Shaping a minibinder to a HAD hydrolase family protein

The site on this HAD hydrolase family protein, from the Bacteroidota/Chlorobiota group, poses a mixed chemical problem. It combines an exposed strand edge, a loop bearing polar and acidic groups, and a helical surface where hydrophobic side chains lie among arginines. A binder, here a 63-residue miniprotein, has to cover the nonpolar surface while accommodating the charges and backbone groups around it. All structures described here are predictions, and effects on binding are inferred from computed assessments of their interfaces, not from measurements.

Target sequence: MKKTLTSRLKKIKLLVSDVDGVLTDGGAYYSDNGLHLKKFNIRDGMGMVLLRKAGYKLAIVTTEKTKLVELRAQRIGVDDLAQGIVSKVEAVEELMKKYSLTWEEVAFIGDDINDLPVLKKVGFAACPADGTVINRKAAHYVTEADGGHGCVREVCDLLLSLHYKGAAITELWLRK

Starting binder sequence: MTVDELIKAIKKYLGKDFKEEDVLAFEELTEDTAYIIYGDKLLKYKNGKAKEITDEEYFEEVS

Folding the sequences together gives this model.
């Protein structure tokens, strides 16, 4: 890991994630009757639980407003959920005010152009491997994993690796 | 497994209480095992069968 990335990661206290294209692959999953489902990745959820247990603040921001995202956030134990938002920058600024954080202390994972303003402000900007060219160029870190395929877990692991190695991760998982 | 296989198993488990619109999201662990958000409940799909599980059971299994 580059020295510059490590320096940025060490300042992070809050991880903010989008939903579609980040926690999901952006795919449409339909039943024969036309019911639309989201497909989440188990490893992303586990990574976020571990990161919460390690003392990080977690937030999800999304332009959509759905019951399923509320239930997912509740089950993982994220600290904040901002749904139906117009401006992701403003949503993150509200979180920064709530927790007395600077932009340098915020990490954001975003895949598409509507994330670009916030990616340019945060201390650690990440983009999934299958995110847009513009977002990948703006990010400090492009994950090896695609959206919905562990890209959030990959960022969680970067942060966790600053503090925990090997068996210490297992002890963190067992902690309530 | 397919979305329709998940729905078939949930429908068999819940019977008359089944509401397709409550099938909100899923996570695939293997080709034969998945977890489903059904309304405010968590269900486990395995080998064509579904049952309700707790959050504690879920985290023990996926850890």
């Amino acid at each position: 890991m580059k020295k510059t990335l490590t320096s940025r990661l060490k300042k992070i206290k809050l991880l903010v994630s989008d939903v579609d294209g980040v926690l999901t692959d952006g795919g449409a999953y339909y039943s024969d009757n036309g019911l639309h489902l989201k497909k989440f990745n188990i490893r992303d959820g586990m990574g976020m639980v571990l990161l919460r247990k390690a003392g990080y603040k977690l937030a999800i921001v999304t332009t959509e407003k759905t019951k399923l995202v509320e239930l997912r956030a509740q089950r993982i134990g994220v600290d904040d959920l901002a749904q139906g938002i117009v401006s992701k920058v403003e949503a993150v600024e509200e979180l920064m005010k709530k927790y007395s954080l600077t932009w340098e202390e915020v990490a954001f994972i975003g895949d598409d152009i509507n994330d670009l303003p916030v990616l340019k402000k945060v201390g650690f900007a990440a983009c999934p491997a299958d995110g847009t060219v513009i977002n990948r160029k703006a990010a400090h870190y492009v994950t090896e994993a695609d959206g919905g395929h562990g890209c959030v877990r990959e960022v969680c692991d970067l942060l966790l690796s600053l503090h925990y190695k090997g068996a210490a991760i297992t002890e963190l998982w067992l902690r309530k | 497994m397919t979305v329709d296989e998940l729905i078939k198993a949930i429908k068999k488990y819940l019977g008359k209480d089944f509401k397709e619109e409550d099938v909100l999201a899923f996570e695939e662990l293997t080709e034969d095992t998945a977890y489903i958000i059904y309304g405010d409940k968590l269900l486990k799909y395995k080998n064509g069968k579904a049952k309700e599980i707790t959050d504690e059971e879920y985290f023990e299994e996926v850890s």

In the starting model, binder Leu24 and Phe26 form backbone hydrogen bonds with the target strand at Lys38 and Phe40. The binder's first helix meets the loop around target Ser31, and its second helix lies against target Arg75 and Trp173. Each trial makes a substitution in the current lead, initially the starting design, and is compared with that lead.

The first trial, E28Y, replaces a glutamate in the binder's first strand that forms a salt bridge with target Lys39. Predicted binding is weaker, and the substitution is dropped. The variant cannot be placed on the target with confidence, so its contacts are uncertain, but a neutral tyrosine could not preserve the charge pair.

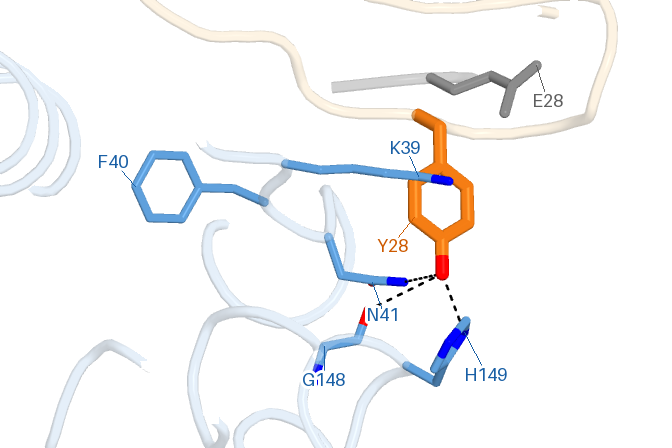
E28Y near target Lys39, Phe40 and Asn41, with the old side chain in gray, the new one in orange and target residues in blue. These views use one predicted model apiece and draw its polar contacts as dashes; a bond that most other predictions lack is treated as absent in the text.

Y35F removes the hydroxyl from a tyrosine in the binder's second strand that rests against target Ile42. Predicted binding is about the same, and tyrosine stays. Phenylalanine keeps the contact, suggesting that the ring is what matters here, although binder Ile7 loses its contact with target Ser31.

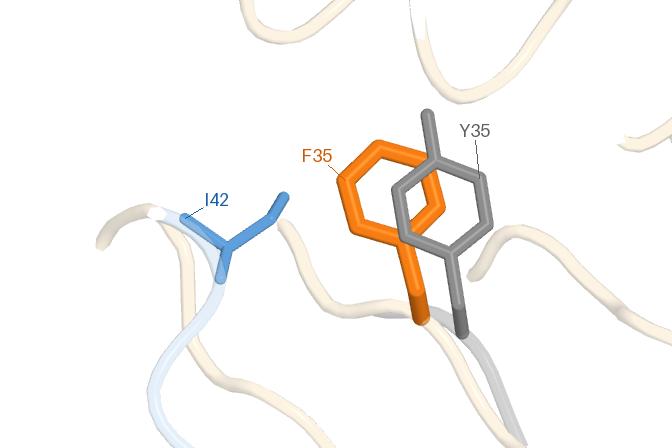
Y35F beside target Ile42.

Target Ile42 also meets Leu29 of the binder's first strand, the subject of L29M. The predicted effect is neutral, leaving the current lead in place. Methionine lies against the same isoleucine, and one flexible nonpolar side chain apparently serves as well as the other.

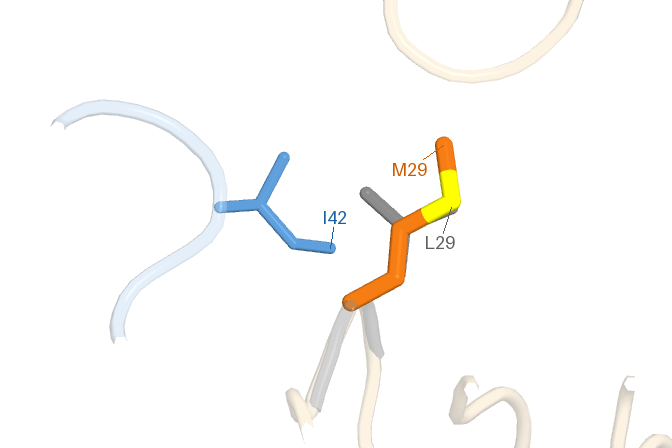
L29M beside target Ile42.

In the binder's first helix, V3T alters a valine nestled against target Tyr30, Ser31 and Leu37. The variant is a poorer predicted binder and is set aside. Its modelled position on the target is unreliable. Threonine resembles valine in shape but has a hydroxyl in place of a methyl, which may be costly against this partly hydrophobic patch.

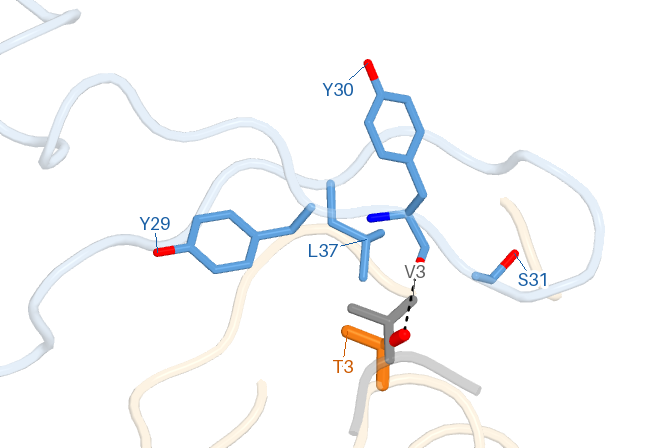
V3T with target Tyr29, Tyr30, Ser31 and Leu37.

D4N changes the neighboring aspartate, which touches target Ser31 and Asp32 and hydrogen-bonds to the Asp32 backbone, bringing like charges close together. The substitution is predicted to boost binding and enters the current lead. Asparagine retains the backbone bond and adds a hydrogen bond to the Asp32 side chain. Relief of charge repulsion, with a donor now facing the carboxylate, is the likely reason.

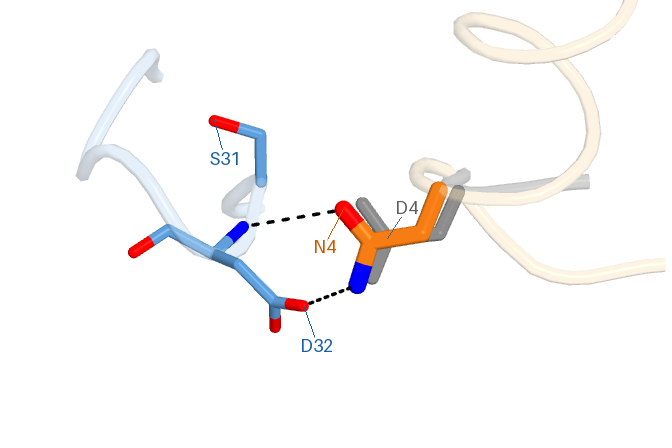
D4N near target Ser31 and Asp32.

L29Y puts an aromatic ring in place of the binder leucine that lies against target Ile42. The predicted effect is negative, so leucine remains. The tyrosine contacts target Arg43 instead, while binder Tyr58 moves against Ile42. Since methionine is tolerated, the position seems to suit an aliphatic chain better than a bulky, rigid ring.

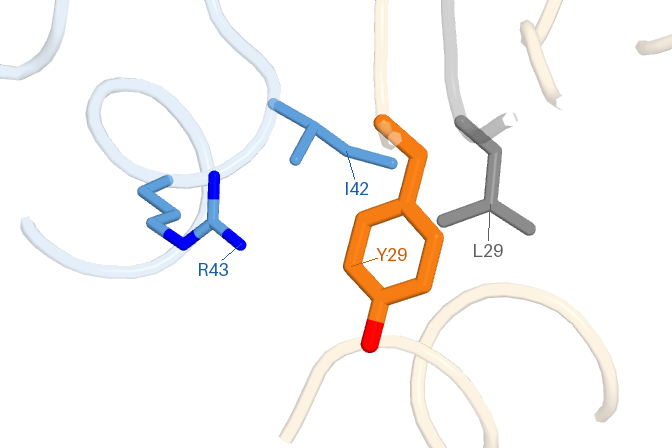
L29Y with target Ile42 and Arg43.

A25S adds a hydroxyl to a binder alanine tucked against target Lys38 and Phe40 where the strands pair. This is predicted to diminish binding and is not kept. Serine touches Phe40 but loses Lys38, and binder Ile37 gains contacts with target Leu71 and Arg75. A polar group may be poorly satisfied in this close, largely nonpolar space.

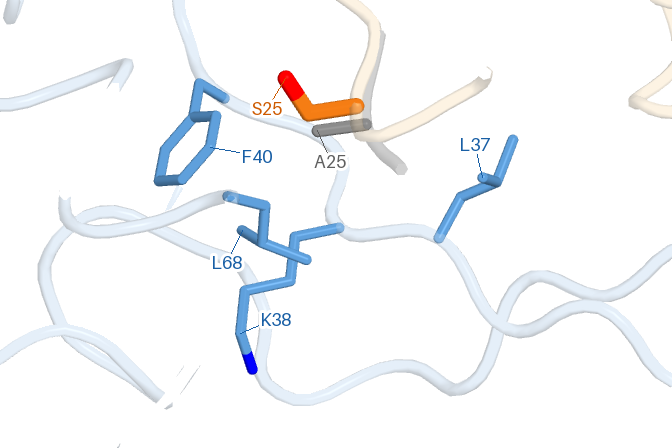
A25S among target Leu37, Lys38, Phe40 and Leu68.

G39P replaces a binder loop glycine that only grazes target Leu71. Predicted binding is weaker, and glycine is retained. Proline makes no lasting target contact, but the interface shifts: binder Glu20 and Val23 lose target Leu35, Val23 also loses target Leu37, and binder Glu27 and Ile37 gain packing. Proline's restricted backbone may reshape the loop and so alter how the binder sits.

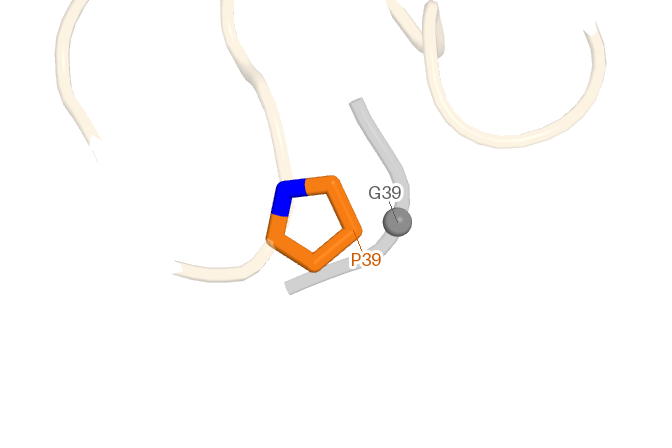
G39P, with no target residue near enough to be drawn.

In the binder's second helix, F59W enlarges a phenylalanine that, in the current lead, contacts target Met46, Arg75 and Trp173. The result is a better predicted binder, which becomes the current lead. Tryptophan keeps those partners, extends to target Gly45, Val49 and Ile76, and hydrogen-bonds to the Arg75 backbone. The indole probably fills this hydrophobic recess more completely, and its NH offers a donor that phenylalanine lacks.

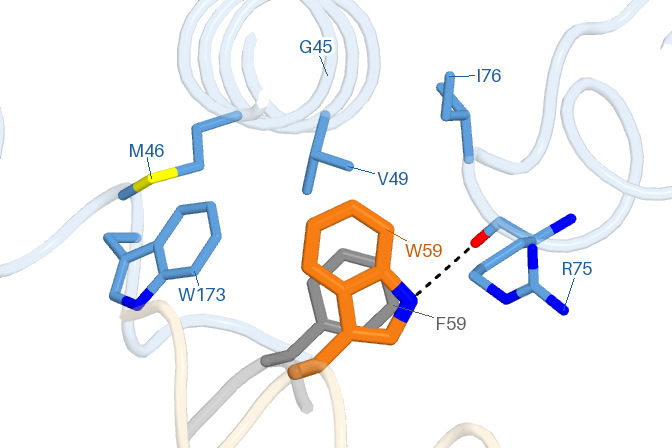
F59W among target Gly45, Met46, Val49, Arg75, Ile76 and Trp173.

I37T alters an isoleucine in the binder's second strand that now only brushes target Leu68, Leu71 and Arg75. The predicted effect is positive, and threonine is carried forward. It remains in marginal contact with Leu71 and Arg75. Threonine is generally well suited to strands, but the contacts do not explain the gain.

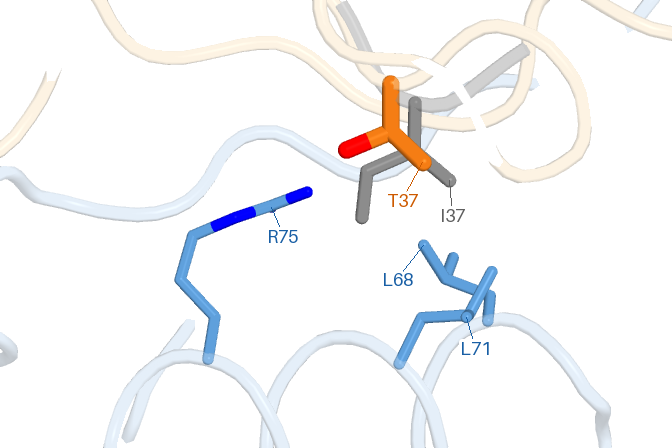
I37T near target Leu68, Leu71 and Arg75.

E27D shortens a glutamate in the binder's first strand that lies against target Phe40 and Ile42 and forms a salt bridge with target Arg72. Binding is predicted to diminish, so the current lead stands. Aspartate keeps the salt bridge and the Ile42 contact but loses Phe40. Binder Ala25 also loses target Lys38, while binder Thr37 gains packing with target Leu71. Charge alone seems insufficient, with glutamate's extra methylene supplying useful reach and packing.

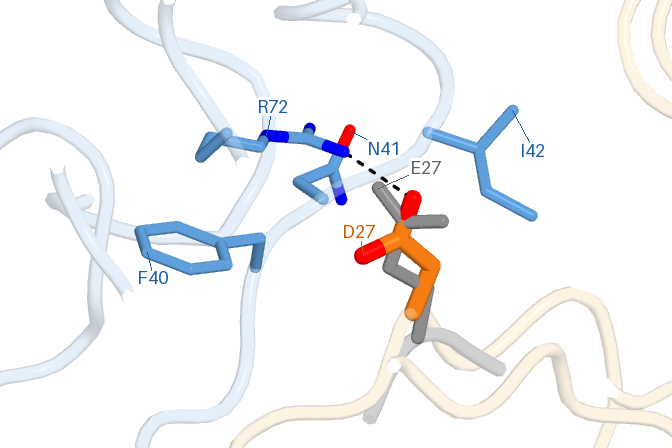
E27D with target Phe40, Asn41, Ile42 and Arg72.

E28G removes the binder side chain that both leans on target Lys39 and pairs with its charge. This variant is a poorer predicted binder and is discarded. Glycine only skims target Phe40 and Ile42, and binder Ala25 again loses target Lys38. Tyrosine and glycine differ greatly in size yet both fare worse, pointing to the lost salt bridge as a shared cause.

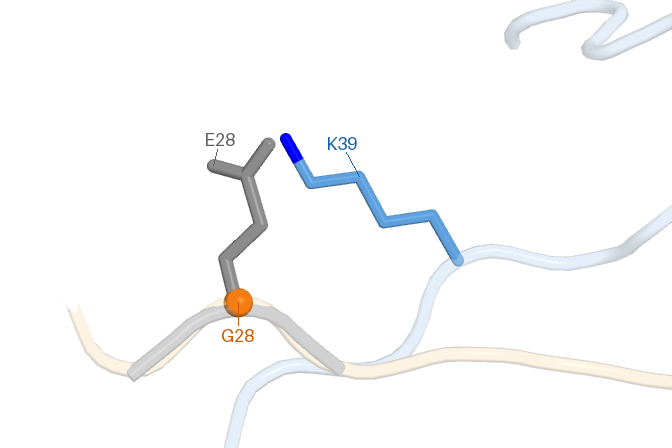
E28G beside target Lys39.

N4R places a positive charge where the binder's asparagine hydrogen-bonds to the side chain and backbone of target Asp32. Predicted binding is essentially unchanged, and asparagine stays. Arginine exchanges those bonds for a salt bridge with Asp32. Either a neutral donor or a cation appears acceptable, consistent with the original negative charge having been the liability.

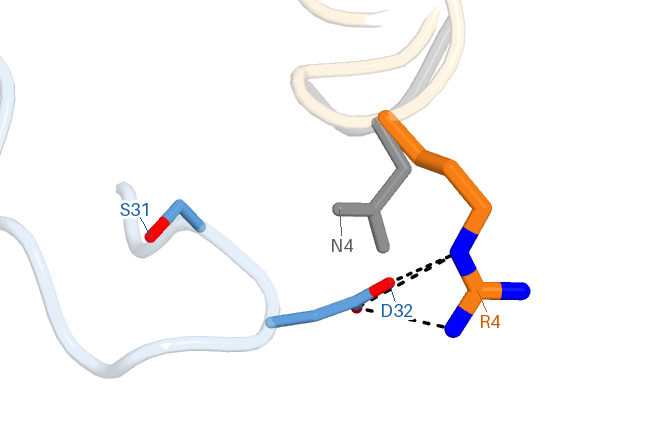
N4R near target Ser31 and Asp32.

V23I adds a carbon to a binder loop valine that contacts target Leu37. The predicted effect is negative, and valine is kept. Isoleucine touches both Leu37 and target Leu35, so the contacts offer no clear explanation. Broader hydrophobic contact does not by itself ensure a better prediction.

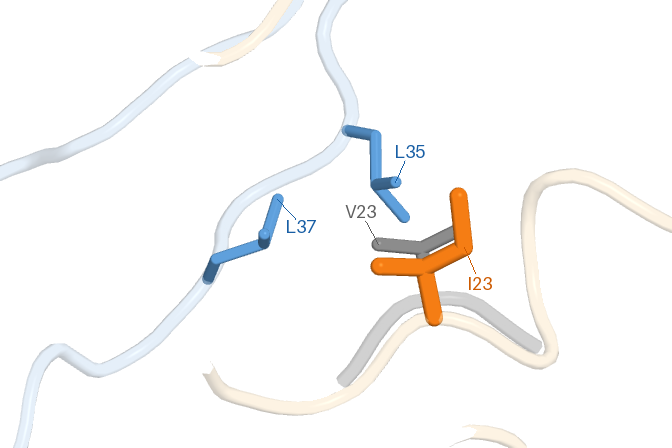
V23I with target Leu35 and Leu37.

E20D shortens a binder loop glutamate that hydrogen-bonds to target Ser31 and Asn33 and rests against Asn33 and Leu35. It makes little difference to predicted binding and is not adopted. Aspartate keeps only the Leu35 contact, suggesting that these hydrogen bonds contribute little, perhaps because water can replace them.

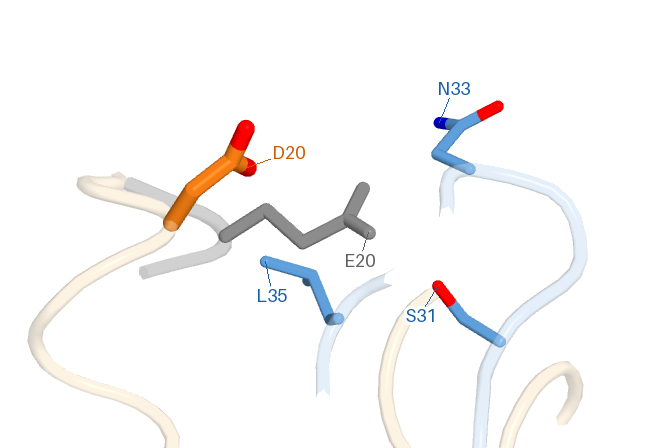
E20D near target Ser31, Asn33 and Leu35.

I10T changes an isoleucine in the binder's first helix that has no persistent contact with the target. Predicted binding is stronger, and the substitution joins the current lead. Threonine makes no lasting target contact either, so the contacts cannot account for the result. An indirect effect on the placement of the helix is possible.

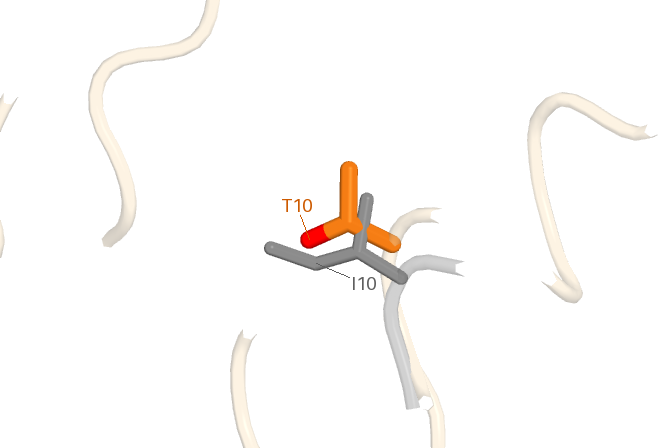
I10T, with no target residue close enough to be shown.

The best design overall carries D4N+I10T+I37T+F59W. It is a far better predicted binder than the starting design, and its interface is modelled with confidence.

Final binder sequence: MTVNELIKATKKYLGKDFKEEDVLAFEELTEDTAYITYGDKLLKYKNGKAKEITDEEYWEEVS

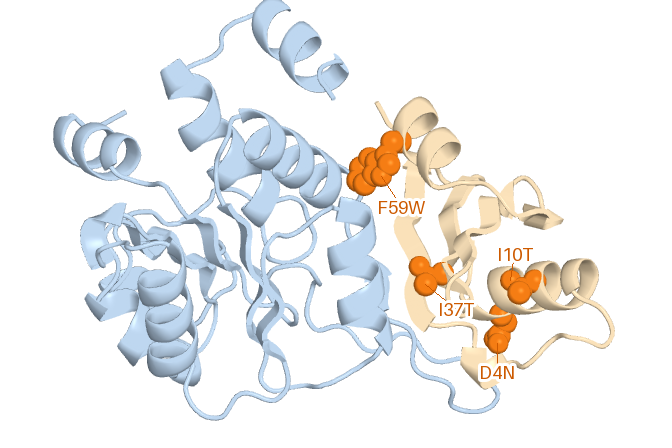
The final complex, with the target in pale blue, the binder in pale orange and side chains that differ from the start as orange spheres.

The predictions favor a binder that pairs with the target strand through the backbone of binder residues 24 and 26, with a small nonpolar side chain at 25. Glutamates suit binder positions 27 and 28, facing target Arg72 and Lys39. Tryptophan is favored at binder position 59, in the recess around target Met46, Val49 and Trp173, while binder Asp55, though untested, pairs with target Arg75. Target Ile42 accepts leucine or methionine from binder position 29 and either tyrosine or phenylalanine from 35. Near the target loop, the models favor valine at binder positions 3 and 23, and asparagine or arginine at 4, opposite target Asp32. Threonine is preferred to isoleucine at binder positions 10 and 37 for reasons that remain unclear. The features to avoid in the binder, on these predictions, are an acid at 4, hydroxyls at 3 or 25, extra bulk at 23, a shortened side chain at 27, loss of the charge at 28, tyrosine at 29 and proline at 39.